# Substitutions in an antibody Fv against an LprI-like protein

The target is a lysozyme inhibitor LprI-like N-terminal domain-containing protein from Moraxellaceae, possibly one domain of it. The site is largely helical, mixing exposed hydrophobic side chains with charged ones.

Target sequence: MQLIKNNLKKMSGIALFSVGLFATAQASAANACDNAYTQADMNKCTATELSAEDKKLNRSYSDLQRLLNSSEKKQLKTVQLAWIDFRDKACKFSARNFTGGSAYSMALNGCLTTYTHQRRVQLDEEIQNLKK

Starting Fv: VH: EVQLVQSGAEVKKPGESLKISCKGSGYSSTDSLIGWVRQMPGKGLEWMGMIDPDDSETYYSEKFKVQVTISADKSISTAYLQWSSLKASDTAMYYCARIYRFLTGAMAYWGQGTLVTVSS VL: DIVMTQTPLSLSVTPGQPASISCRSSQSLVDSDGDTYLHWYLQKPGQSPQLLIYEADIRFSGVPDRFSGSGSGTDFTLKISRVEAEDVGVYYCMQTLQLPFTFGQGTKVEIK

The structures and effects described here are unverified predictions from a model, not measurements. Numbering is sequential along each chain. Antibody residues are marked HC (heavy chain) or LC (light chain), and unmarked residues are the target's.

At the start, HC F102 lies against target Y61, Q80, L81 and I84. CDR-H1 meets the region around target D54, while acidic LC residues pair with K9, K74 and K77. Each variant is built on, and compared with, the incumbent, the best design so far.

1. HC D54E/G105F lengthens a CDR-H2 aspartate that hydrogen-bonds to target S51 and pairs with K55, and replaces a CDR-H3 glycine with no steady contact. In this variant, predicted recognition of the target is better, and it becomes the incumbent. The pose shifts: HC E54 keeps only the salt bridge, while HC F105, HC M50 and HC Y59 gather around L8. Burying that leucine plausibly helps, though neither substitution is tested alone.

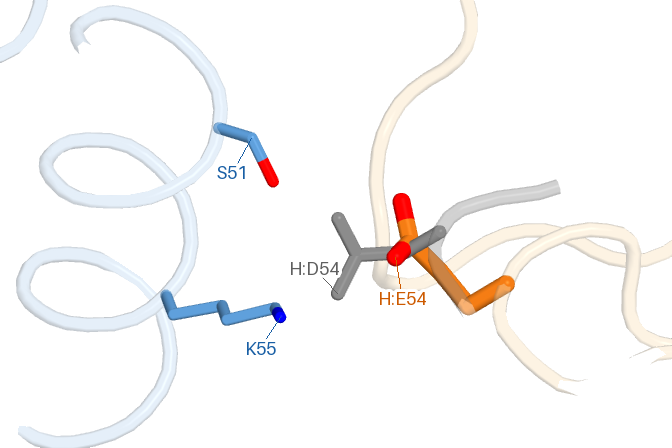
HC D54E beside target S51 and K55, with the old side chain gray, the new one orange and target residues blue. Each close-up shows one of several predicted models, with close polar atoms joined by dashes; the discussion ignores those that don't recur across predictions.

2. LC D35Y/F60W puts large aromatics in place of a CDR-L1 aspartate with no steady contact and a CDR-L2 phenylalanine resting on target L81. With this pair, modelled binding weakens sharply, and the incumbent stays. No reliable pose emerges, so contacts cannot explain the loss.

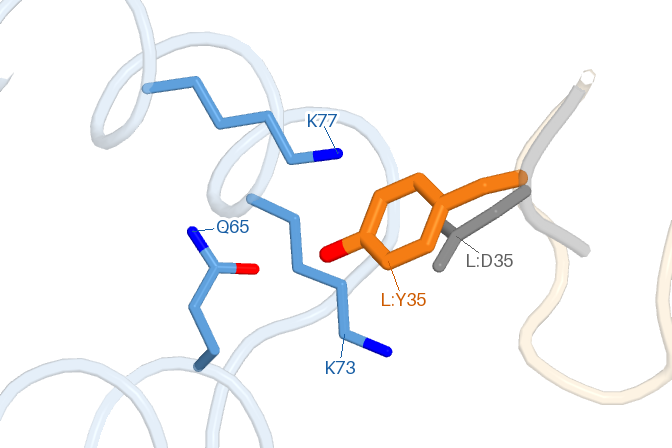
LC D35Y laid onto the earlier design's pose, with target Q65, K73 and K77.

3. LC F60L exchanges that same ring on L81 for a smaller aliphatic side chain. The computed result is tighter binding, and the substitution is kept. The leucine only grazes L81, but HC F102 gains contact with K77 and LC D33 pairs with K5. Less bulk here may let other loops settle closer.

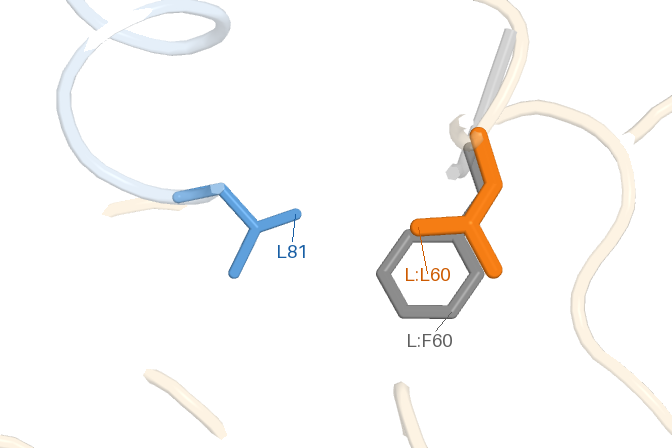
LC F60L beside target L81.

4. HC S29G/LC L97I removes a CDR-H1 serine that brushes target D54 and N58, and changes a CDR-L3 leucine whose backbone hydrogen-bonds to that of I4. Next to the incumbent, this variant is predicted to bind worse and is dropped. The backbone bond disappears, and HC Y27 loses its hold on target D54 and R87. These losses may outweigh a new contact between HC Y100 and I84.

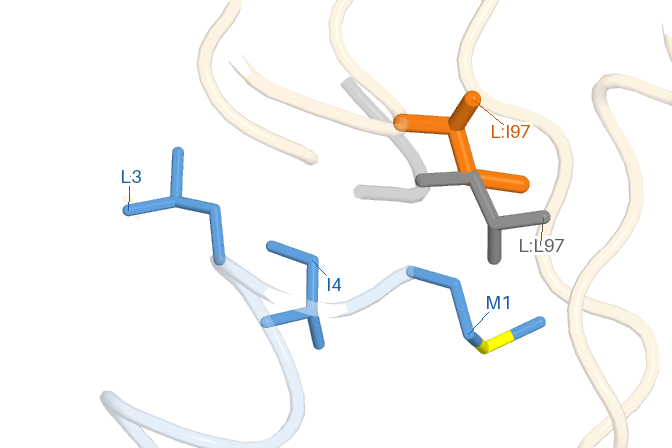
LC L97I with target M1, L3 and I4.

5. HC Y27W/LC L97I repeats the CDR-L3 change and enlarges a CDR-H1 tyrosine that lies against target L50, D54, R87 and L112, hydrogen-bonding to D54. The pair is predicted to weaken binding and is set aside. LC I97 keeps the backbone bond this time, whereas HC W27 merely skims L112. Losing the tyrosine's fit is the likelier cause.

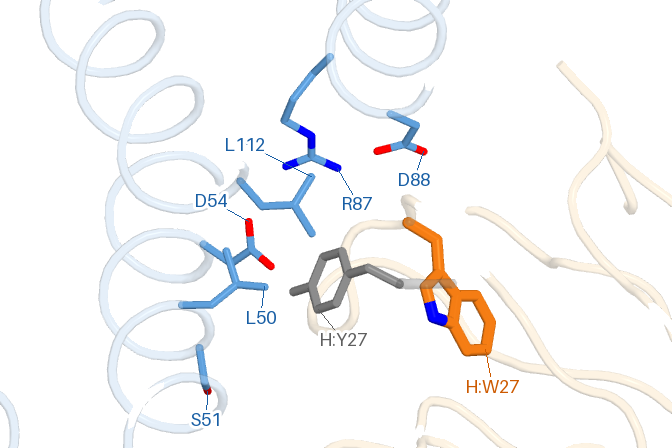
HC Y27W among target L50, S51, D54, R87, D88 and L112.

6. HC G26R/LC D35N replaces a CDR-H1 glycine with no steady contact and neutralizes an aspartate that now pairs with target K5. The computed verdict is strongly detrimental, so neither is kept. The model finds no dependable pose, which leaves lost charge pairing and reduced loop flexibility as guesses.

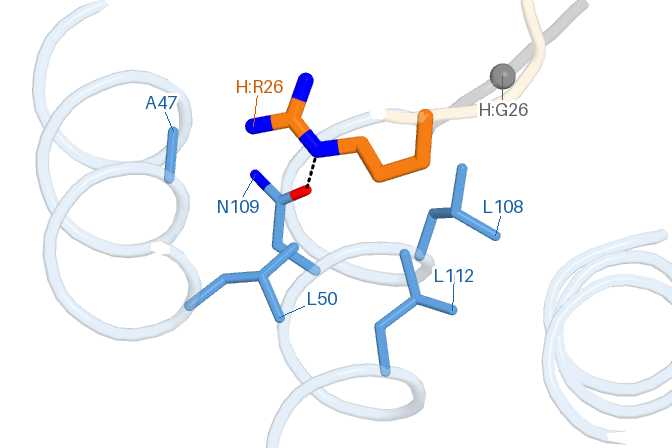
HC G26R with target A47, L50, L108, N109 and L112.

7. LC D31P replaces a CDR-L1 aspartate that lies against target K5 and forms a salt bridge with it. Predicted recognition is poorer, and the incumbent stands. Proline makes no steady contact, and HC Y27 leaves R87, although LC D35 pairs with K77. The missing charge probably matters, and proline may also distort the loop.

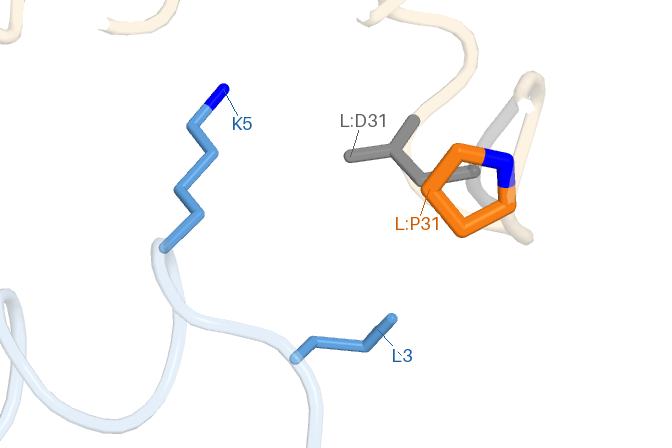
LC D31P near target L3 and K5.

8. HC F105L/LC L60F shrinks the side chain covering target I4 and L8, and restores phenylalanine where leucine grazes L81. With these substitutions, modelled binding weakens, and both are discarded. HC L105 holds L8 but not I4. LC F60 regains L81, while the HC F102 contact with K77 and the LC D33 bridge to K5 vanish. This mirrors variant 3, suggesting that the reversion contributes.

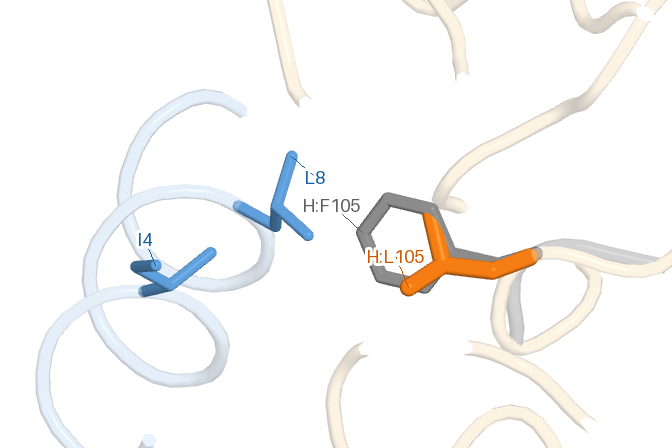
HC F105L beside target I4 and L8.

9. HC E54N/LC L99Q puts neutral amides in place of a glutamate now bonded to target S51 and K55 and a CDR-L3 leucine resting on I4. The computation gives weaker binding, leaving the incumbent in place. In a shifted pose, HC N54 has no salt bridge, LC Q99 leaves I4, and HC Y27 loses target D54 and R87. Both lost charge and lost hydrophobic cover could be responsible.

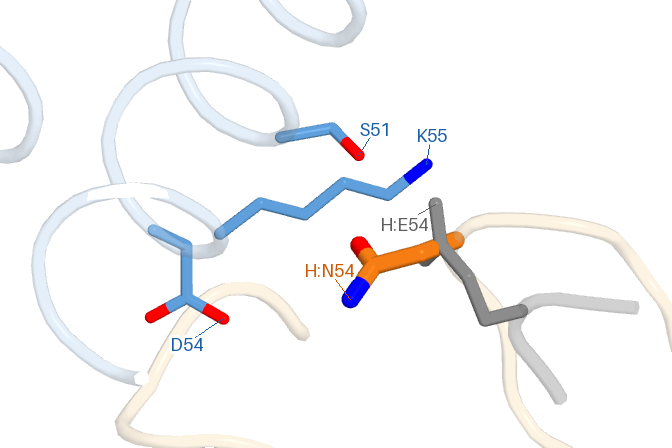
HC E54N with target S51, D54 and K55.

10. HC Y109R/LC D31E changes a CDR-H3 tyrosine that brushes target L81 and lengthens the aspartate paired with K5. Against the incumbent, this variant is expected to bind worse and is not retained. HC R109 pairs with D85 and LC D35 with K77, but LC E31 hardly reaches K5, and HC Y27 packs less on target D54. As in variant 7, new salt bridges apparently fail to compensate.

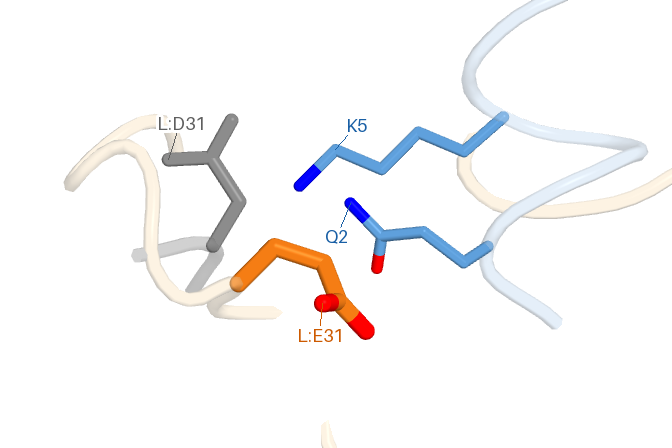
LC D31E near target Q2 and K5.

11. HC A108V/LC L97I enlarges a CDR-H3 alanine with no steady contact and again changes the leucine whose backbone bonds to target I4. The pair is predicted to strengthen binding and is carried forward. HC V108 meets L81 and HC L103 gains K77, while LC I97 only brushes L3 and I4. Since LC L97I also appears in two losing variants, the valine's hydrophobic packing is the likelier benefit, though it is not isolated.

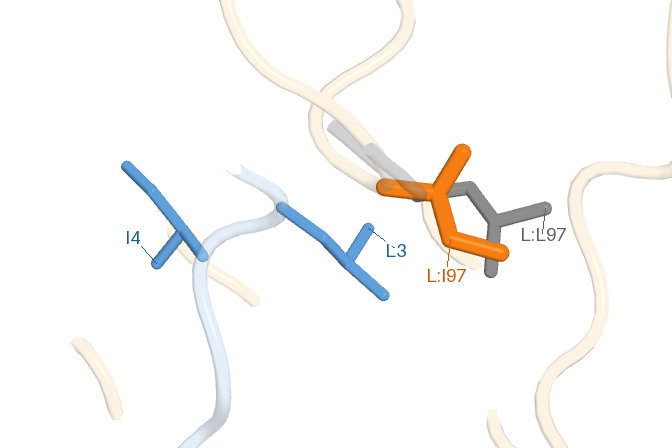
LC L97I beside target L3 and I4.

12. HC T30V/F102L removes a CDR-H1 hydroxyl from a residue that hydrogen-bonds to target D54 and R87 and touches I84, and replaces the ring spanning Y61, Q80, L81 and I84. The model judges this severely detrimental, and it is dropped. The pose shifts, leaving HC V30 against target D54 without hydrogen bonds, HC L102 on Y61 alone, and HC D31 near the like charge of target D54. Polar and hydrophobic anchoring both seem to suffer.

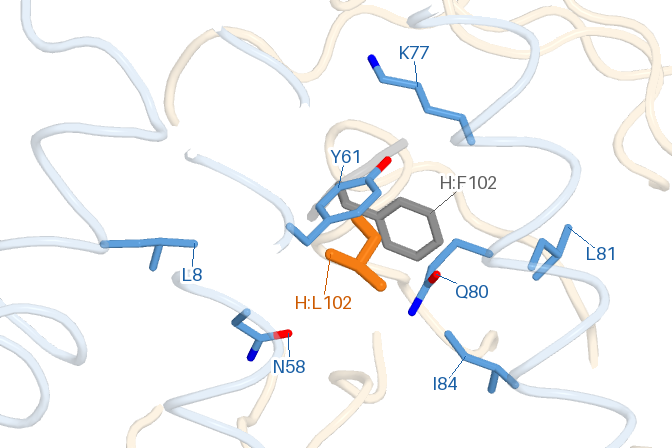
HC F102L among target L8, N58, Y61, K77, Q80, L81 and I84.

13. HC R101K/T104A alters a CDR-H3 arginine that just reaches target N7 and a threonine with no steady contact. Predicted recognition is better, making this the incumbent. Neither new residue touches the target steadily, so the contacts do not explain the gain.

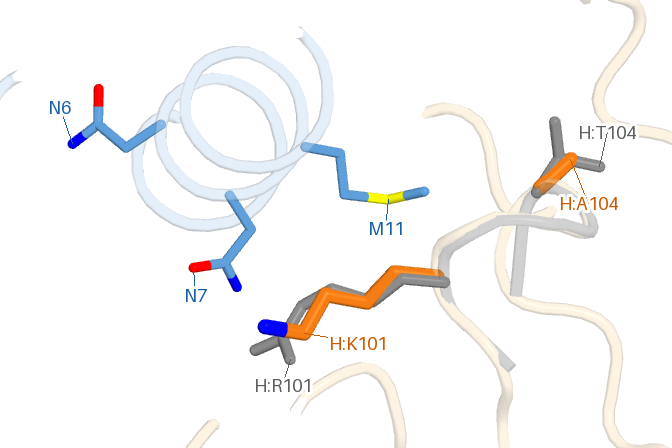
HC R101K/T104A with target N6, N7 and M11.

14. LC I58Y puts an aromatic ring where a CDR-L2 isoleucine rests on target K74. With it, computed binding weakens, so isoleucine stays. The tyrosine contacts both K74 and K77, and HC M50 gains L8. These additions leave the loss unexplained: touching more need not mean fitting better.

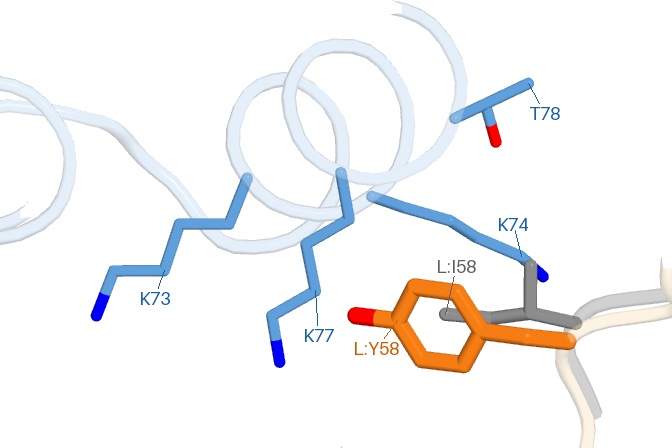
LC I58Y with target K73, K74, K77 and T78.

15. HC S29G, on its own, removes the serine that now hydrogen-bonds to target D54. Computed binding is essentially unaltered, and the incumbent is retained. Both this position and HC Y27 lose their hydrogen bonds to target D54, suggesting that those bonds are dispensable in this background.

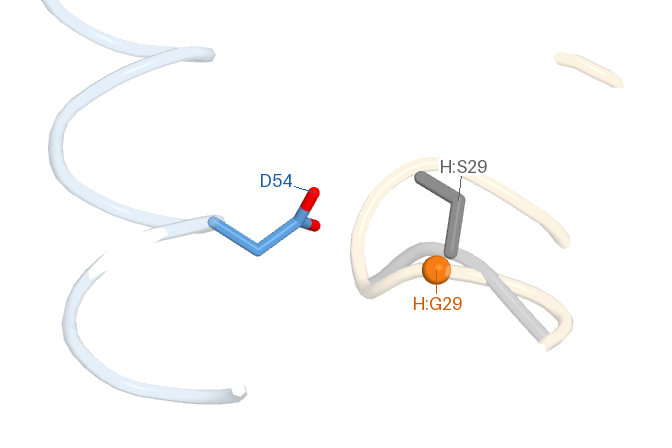
HC S29G beside target D54.

The best design is variant 13, carrying HC D54E/R101K/T104A/G105F/A108V and LC F60L/L97I. It is predicted to bind far better than the start, with a confidently modelled interface.

Final Fv: VH: EVQLVQSGAEVKKPGESLKISCKGSGYSSTDSLIGWVRQMPGKGLEWMGMIDPEDSETYYSEKFKVQVTISADKSISTAYLQWSSLKASDTAMYYCARIYKFLAFAMVYWGQGTLVTVSS VL: DIVMTQTPLSLSVTPGQPASISCRSSQSLVDSDGDTYLHWYLQKPGQSPQLLIYEADIRLSGVPDRFSGSGSGTDFTLKISRVEAEDVGVYYCMQTIQLPFTFGQGTKVEIK

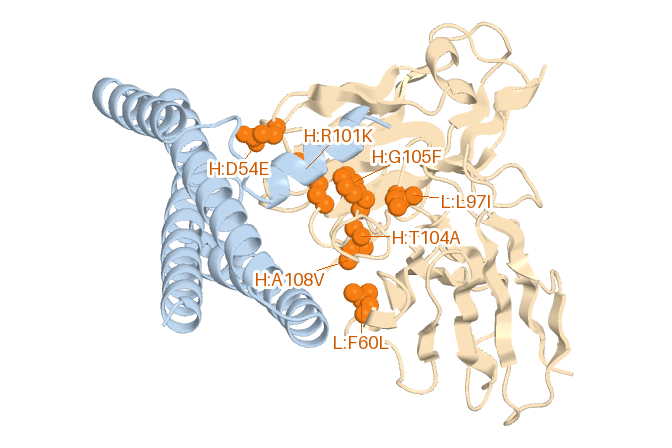
The final complex, with the target pale blue, the Fv pale orange and side chains that differ from the start as orange spheres.

The predictions favor hydrophobic cover over two target patches. Around L81 and I84, they favor an aromatic HC F102, supported by HC Y100 and HC L103, with valine at HC 108 and leucine rather than a ring at LC 60. Around I4 and L8, they favor HC F105, with LC L99 and LC F101 also covering I4.

Beside these patches, the favored design keeps tyrosine at HC 27 and a hydrogen-bonding threonine at HC 30 against target D54. Acids face the target's lysines: HC E54 meets K55, LC D57 meets K74, and LC D35 and LC E55 meet K77. Aspartate is also preferred at LC 31, although its K5 bridge is absent from the final model.

Many of these preferences rest on paired substitutions and remain inferences. With that caution, the predictions argue against neutralizing the tested acids, shrinking the CDR-H3 phenylalanines, or adding aromatic bulk at HC 27, LC 58 or LC 60.